Student: The target is a PadR family transcriptional regulator from Corynebacterium, with this sequence: MGKRPPFDDGSVPDVALAILLSLGEPRHGYSIMQYLQENTEGALTLGPASAYTTLKKLNEAGFIEEVESDSRRRLYRITESGAVVAERNVTKRRQFIAWAEQLLQEVQQ

The binder is a nanobody that starts as: QVQLQESGGGLVQAGGSLRLSCAASGTILSIVITGWYRQAPGKERELVAGIASDGDTVYADSVKGRFTISRDNAKNTVYLQMNSLKPEDTAVYYCAVEVKRPTPFGRIPTYWGQGTQVTVSS

Predicted structure:
């Protein structure tokens, strides 16, 4: 079976989006996990298997790339297309929240 | 409740091979993310290989080309084929699953097996 690129419709799941948003500067994989845990005060934690399989998919989609490193740790950075996809996915969620908040008032009468 | 049972560890000469198995109950391995981890004495536990729900795999650089993770969905079992073993592969090997959440914020619970010892002698 031929492999389609991951996320080829431009939608990314929440974990993938969180990883993209963590890459405002280049980071190693474990640094991504630590950053997300600290930045969300523990609300978001990723195990290494989830983090690295998601990083592989983001790389295959062209949304991140590995930066050359001297040693054993790979450094990742977000690409221009990754930044565009991240912004679009945040915008879609913002639009959904605005719609949902208006309707939630009607449910809560 | 999620239960993971590792097997297949043991003592092997350098250059040899072992196949570890992780049989799962209480979850379906094709819908979770599964990893093999190892912990040598005095060291932190590290990811050796991972397999996503769609079957995509990742490997630590130290084991690439020597180890292969695979999953048998019918048996709900994940395997780690370890070839060309080196003394530095000596560790307790753990199977772990990470259960996905529907939301982006929240802890992803990790369920661990009891571990199986692999000892590679020179």
């Amino acid at each position: 079976m031929g492999k389609r690129p991951p996320f080829d419709d431009g939608s990314v799941p929440d974990v993938a989006l969180a990883i993209l948003l963590s890459l405002g500067e280049p980071r190693h994989g474990y640094s991504i996990m630590q950053y997300l845990q600290e930045n969300t005060e523990g609300a978001l934690t990723l195990g290494p298997a989830s983090a690295y399989t998601t990083l592989k998919k983001l790389n295959e989609a062209g949304f991140i790339e590995e930066v050359e490193s001297d040693s054993r740790r790979r450094l990742y950075r977000i690409t221009e297309s990754g930044a565009v996809v991240a912004e679009r996915n945040v915008t879609k969620r913002r639009q959904f929240i605005a719609w949902a908040e208006q309707l939630l008032q009607e449910v809560q009468q | 409740q999620v239960q993971l049972q590792e097997s297949g560890g043991g003592l092997v000469q350098a250059g040899g091979s072992l196949r570890l198995s992780c049989a799962a109950s209480g979850t379906i391995l094709s819908i979770v993310i599964t990893g093999w981890y190892r912990q040598a004495p005095g060291k932190e536990r590290e990811l050796v290989a991972g397999i996503a729900s769609d079957g995509d795999t990742v490997y630590a650089d130290s084991v690439k080309g020597r180890f292969t993770i695979s999953r048998d969905n019918a048996k709900n079992t994940v395997y780690l084929q370890m070839n060309s073993l080196k003394p530095e592969d000596t560790a307790v090997y753990y199977c772990a699953v990470e259960v996905k959440r529907p939301t982006p914020f929240g802890r992803i619970p990790t369920y661990w097996g009891q571990g199986t010892q692999v000892t590679v002698s020179s």

Tutor: All the structures and binding outcomes we discuss are computed predictions, not measurements.

Student: What happens to the binder with p.Ile33Leu/p.Asp54Asn/p.Val58Ile/p.Pro104Gln?

Tutor: Predicted affinity falls, so the starting design remains the parent sequence, the one we edit and compare against. In it, binder Ile33 rests against target Ala49 and Ser50, and binder Asp54 forms a salt bridge with target Lys57. Binder Val58 meets target Tyr52, Thr53 and Lys56, while binder Pro104 touches target Asp14. Losing the charge at position 54 could hurt, but the mutant has no reliable pose, and no single edit can be blamed.

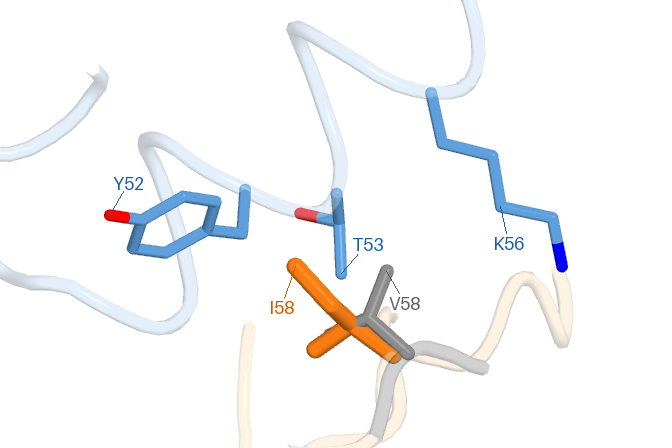
The p.Val58Ile edit is overlaid on the parent sequence's pose, with the old side chain gray, the new one orange, and target Tyr52, Thr53 and Lys56 blue. Here and below, any dashes link polar atoms that lie close in one sampled model; some don't hold up in repeat predictions, and the text doesn't count them.

Student: What about p.Arg107Gln, in the CDR3 loop?

Tutor: It is predicted to be beneficial, and this mutant becomes the parent sequence. The arginine only grazes target Thr45, and the glutamine only grazes target Gly42 and Ala43. A shorter, uncharged side chain may suit this uncharged target loop, though such faint contacts don't explain the gain.

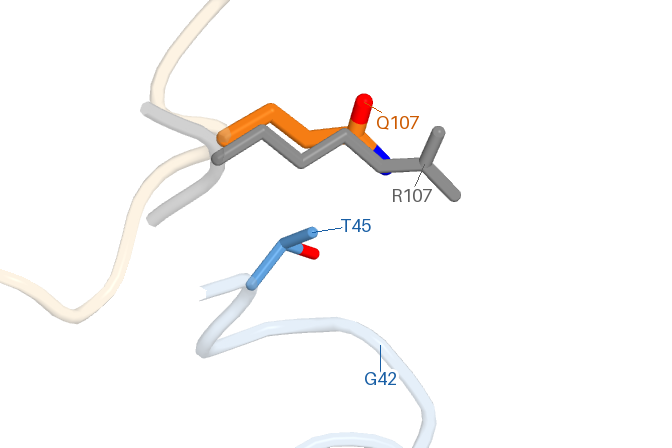
The p.Arg107Gln edit is shown with target Gly42 and Thr45.

Student: How does p.Gly35Asn/p.Gly50Pro/p.Asp56Asn/p.Ile108Val fare?

Tutor: Predicted affinity falls sharply, and the edits are dropped. Beforehand, binder Gly35, Gly50 and Ile108 lightly touch target Ala49, Thr53 and Thr45, respectively. Binder Asp56 makes salt bridges with target Lys56 and Lys57, although it lies near the like charge of target Glu60. The mutant cannot be placed with confidence. Lost charge pairing, crowding at the glycine sites and backbone strain from proline are all possible causes.

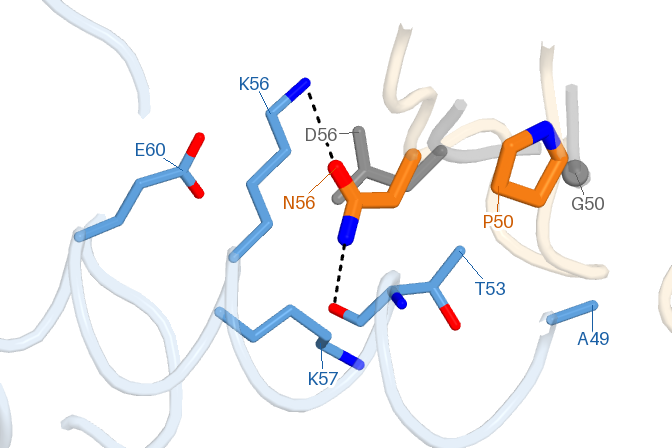
The p.Asp56Asn/p.Gly50Pro edits appear with target Ala49, Thr53, Lys56, Lys57 and Glu60.

Student: And p.Ile33Ala, in CDR1?

Tutor: Predicted affinity rises, so alanine is carried forward. Like isoleucine, it sits against Ala49 and Ser50 on a target helix. Elsewhere, binder Glu98 gains contact with target Ala49, and binder Gln107 with target Ala43. Binder Tyr37 loses its hydrogen bond to target Ala49, binder Leu47 loses its packing there, and binder Asp56 trades its salt bridge with target Lys57 for simple contact. A smaller side chain may let the binder settle more comfortably against the helix.

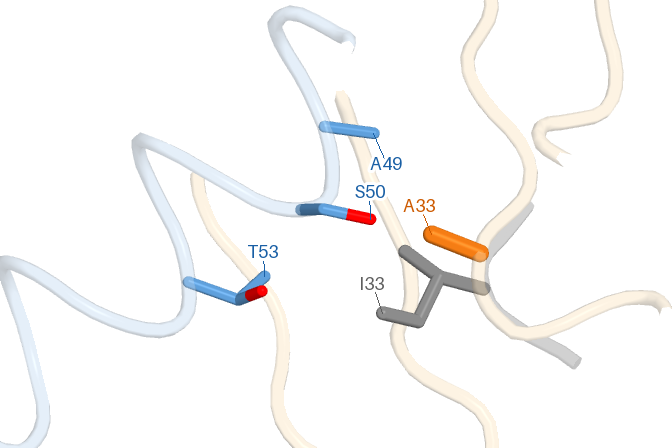
Target Ala49, Ser50 and Thr53 are drawn around p.Ile33Ala.

Student: What does p.Phe105Leu do?

Tutor: It is predicted to be neutral, and the parent sequence keeps phenylalanine. That CDR3 ring lies against target Ala43 and Leu44, whereas leucine here reaches only Ala43. Both side chains are hydrophobic, which suggests that this patch doesn't require an aromatic ring.

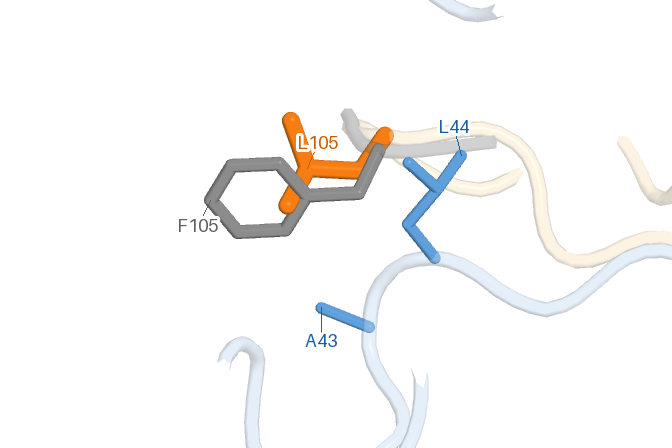
The p.Phe105Leu edit is seen beside target Ala43 and Leu44.

Student: What comes of p.Thr57Val, in CDR2?

Tutor: Predicted affinity is about the same, so threonine stays. With either residue, the binder's backbone at this position forms a hydrogen bond to target Lys56. That bond doesn't use the threonine hydroxyl, which is probably why a methyl group can replace it.

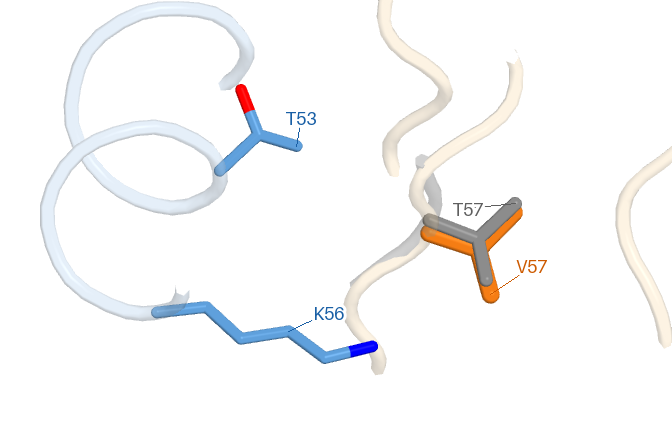
This view shows p.Thr57Val with target Thr53 and Lys56.

Student: And p.Gly106His?

Tutor: The edit is predicted to be neutral and isn't kept. Glycine merely brushes target Ala43, Leu44 and Thr45. Histidine touches target Asp14 and hydrogen-bonds to it, while its backbone bonds to the backbone of target Ala43 and Thr45. The added contacts bring no clear gain, perhaps because polar groups must give up bonds to water to make them.

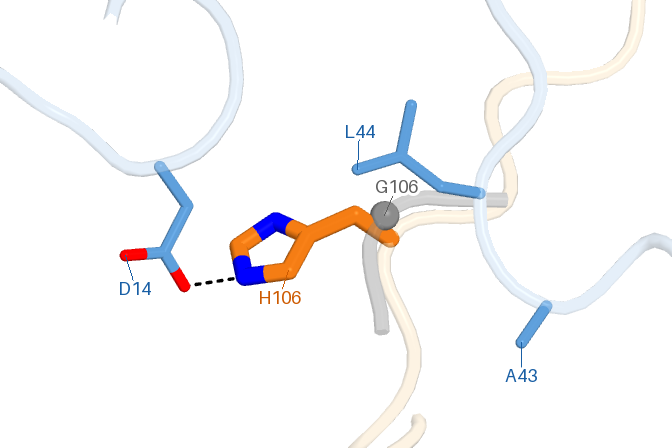
The p.Gly106His edit is drawn with target Asp14, Ala43 and Leu44.

Student: How does p.Val58Glu turn out?

Tutor: It is predicted to be deleterious, so valine remains. Glutamate keeps valine's contacts with target Tyr52, Thr53 and Lys56 and adds a salt bridge to target Arg74. Meanwhile, binder Asp56 loses its packing and salt bridge with target Lys56, pairs with target Lys57 instead, and is no longer close to target Glu60. Putting a charge into a site filled by a hydrophobic group may cost more than the new salt bridge returns.

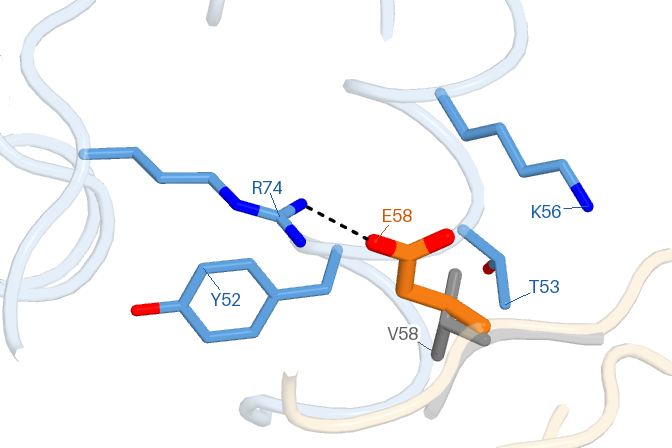
Target Tyr52, Thr53, Lys56 and Arg74 are shown around p.Val58Glu.

Student: What about p.Leu29Ser/p.Phe105Leu/p.Pro109Lys/p.Thr110Ile?

Tutor: Predicted affinity rises, and all four edits enter the parent sequence. Binder position 29 has no stable target contact before or after, and position 109 loses a faint touch on target Thr45. Binder Leu105 now covers target Ala43 and Leu44, as phenylalanine does. Binder Ile110 skims target Gly47 and Pro48, where threonine skims only Gly47.

Nearby, binder Ile108 gives up a backbone-to-backbone hydrogen bond with target Thr45 but comes to rest against target Thr45 and Leu46. CDR3 may therefore fit the target loop better. No single edit can take the credit, and p.Phe105Leu alone is predicted to be neutral.

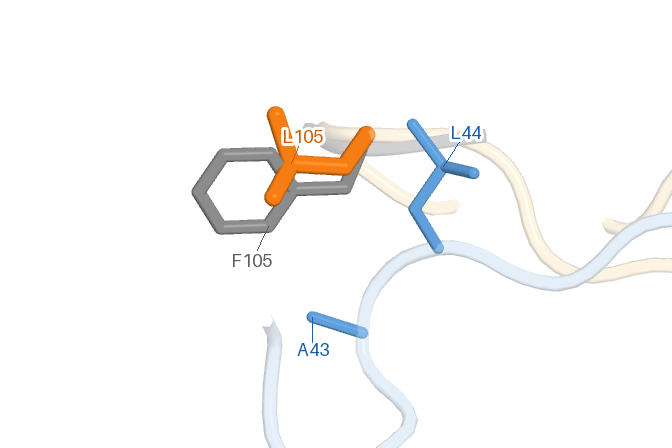
The p.Phe105Leu edit of this mutant appears with target Ala43 and Leu44.

Student: What happens with p.Leu105Trp?

Tutor: Predicted affinity hardly moves, and leucine is retained. Tryptophan preserves the contacts with target Ala43 and Leu44 and extends to target Thr40. The site seems to have room for a large hydrophobic group without rewarding the extra size.

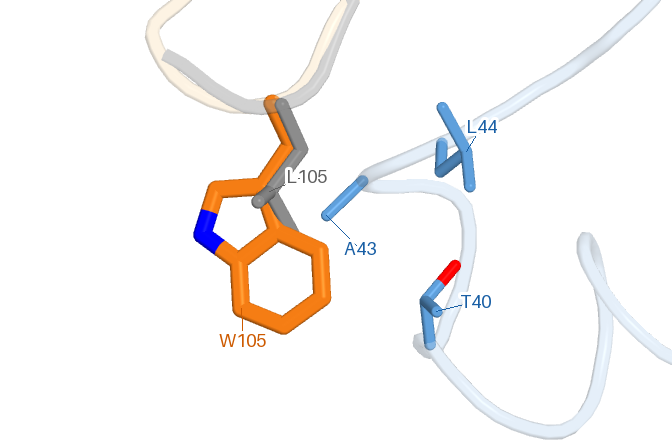
The p.Leu105Trp edit is shown beside target Thr40, Ala43 and Leu44.

Student: And p.Thr34Gly?

Tutor: This one is predicted to be neutral, leaving the parent sequence unchanged. Threonine and glycine both make only glancing contact with target Ala49, so this CDR1 side chain probably contributes little to the interface.

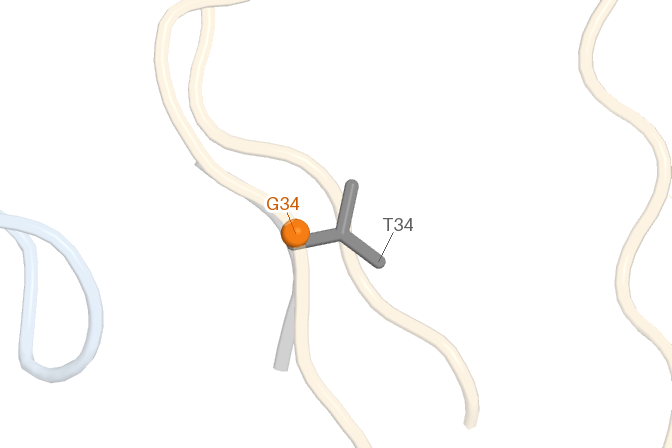
The p.Thr34Gly edit is shown with no target residue close enough to draw.

Student: How does p.Leu105Arg fare?

Tutor: Predicted affinity falls, so leucine stays. Arginine still meets target Ala43 but loses target Leu44. Binder Gly106 also loses its backbone hydrogen bond with target Thr45, and binder Ile108 its contact with target Leu46, although binder Gln107 gains contact with target Gly42. Since phenylalanine, leucine and tryptophan fare alike, the likely trouble is a charge on a nonpolar patch.

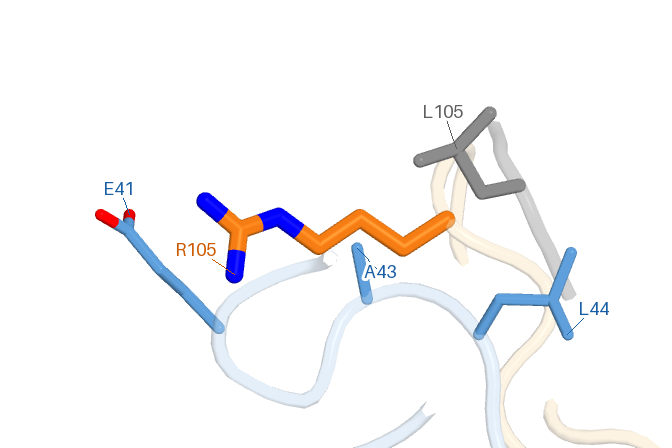
Target Glu41, Ala43 and Leu44 are drawn with p.Leu105Arg.

Student: What does p.Asp54Glu/p.Glu98Leu/p.Leu105Thr/p.Ile110Pro do?

Tutor: The combination is predicted to be strongly deleterious and is set aside. In the parent sequence, binder Glu98 lies against target Gly47 and Ala49, and hydrogen-bonds to the backbone of target Ala49 and Ser50 and to the Ser50 side chain. A carboxylate suits the exposed backbone NH groups at the start of a helix, and leucine cannot make those bonds.

The other edits alter the binder's salt-bridge partner for target Lys57, its cover for target Ala43 and Leu44, and its light touch on target Gly47 and Pro48. Losing binder Glu98 is a plausible cause, but the mutant has no dependable pose and the edits can't be separated.

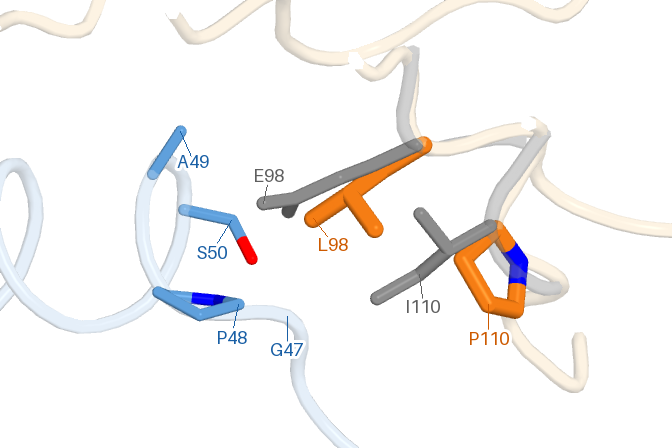
The p.Glu98Leu/p.Ile110Pro edits are overlaid on the parent sequence's pose, with target Gly47, Pro48, Ala49 and Ser50.

Student: What about p.Ala33Ile?

Tutor: Predicted affinity falls steeply, and alanine is kept. Isoleucine touches target Thr53 as well as Ala49 and Ser50, but binder Ala52 loses its own contact with that threonine. Binder Leu47 shifts from target Pro48 to Ala49 and Tyr52, and binder Asp56 switches its salt bridge from target Lys56 to Lys57. The swap favors alanine in both directions, suggesting that bulk here disturbs how the binder sits on the helix.

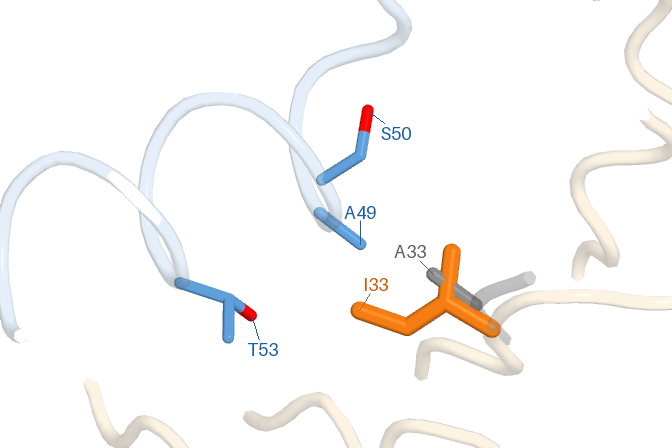
The p.Ala33Ile edit appears with target Ala49, Ser50 and Thr53.

Student: And p.Gly50Asn?

Tutor: It is predicted to be highly deleterious, so glycine remains. This CDR2 glycine lies just within reach of target Ala49 and Thr53, and the mutant yields no trustworthy pose. There may be no room for a side chain, which would also fit the result for the mutant carrying proline here. A residue can matter even when it makes little contact.

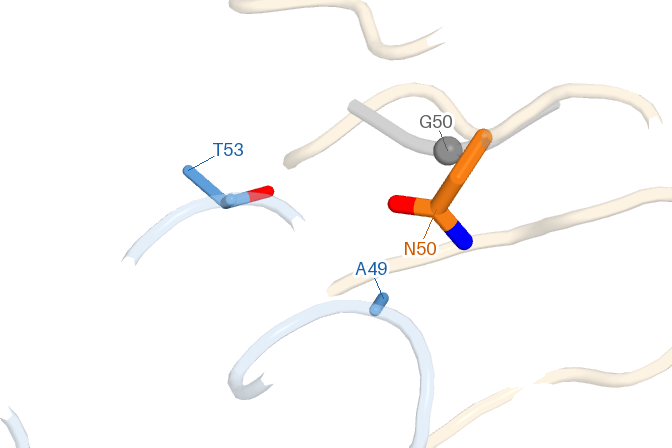
Target Ala49 and Thr53 are shown beside p.Gly50Asn.

Student: How does p.Gly106Ser turn out?

Tutor: Predicted affinity is essentially unchanged, and the parent sequence keeps glycine. Both residues make a backbone-to-backbone hydrogen bond with target Thr45. With histidine also tolerated, the side chain seems to matter little here.

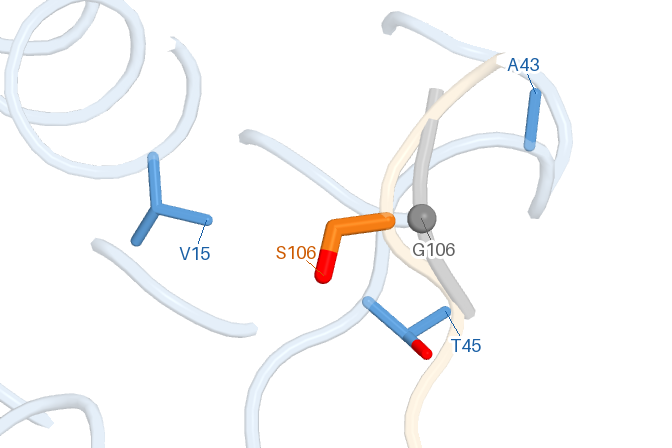
The p.Gly106Ser edit is drawn with target Val15, Ala43 and Thr45.

Student: Which design comes out best overall?

Tutor: The one carrying p.Leu29Ser/p.Ile33Ala/p.Phe105Leu/p.Arg107Gln/p.Pro109Lys/p.Thr110Ile. Its predicted affinity is far above that of the starting design, and its interface is modelled with confidence.

Its sequence is: QVQLQESGGGLVQAGGSLRLSCAASGTISSIVATGWYRQAPGKERELVAGIASDGDTVYADSVKGRFTISRDNAKNTVYLQMNSLKPEDTAVYYCAVEVKRPTPLGQIKIYWGQGTQVTVSS

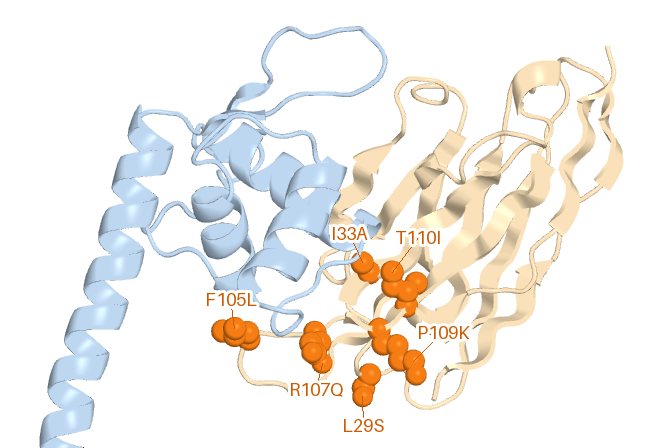
The whole final complex is shown with the target pale blue, the binder pale orange, and side chains that differ from the start as orange spheres.

Student: So what does this target want from a binder?

Tutor: Against the target's helix, the predictions favor small binder residues, alanine at 33 and glycine at 50, with hydrophobic Val58 against target Tyr52, Thr53 and Lys56. The favored design also keeps binder Glu98 bonded to target Ala49 and Ser50, and acidic binder Asp54, Asp56 and Asp61 paired with target Lys57, Lys56 and Arg74, respectively. Binder Tyr37 and Leu47 rest on target Pro48. No mutant isolates these acidic or framework residues, so their individual importance is less certain.

Along the target's loop, the predictions favor a hydrophobic side chain at binder position 105, where leucine is enough, and glutamine over arginine at 107. The binder's backbone at 106 and 108 bonds to target Thr45, and binder Ile108 lies against target Thr45 and Leu46.

They argue against bulk at binder positions 33 and 50, glutamate at 58 and arginine at 105. They also give little reason to add a contact for its own sake, especially one that disturbs the fit of its neighbors.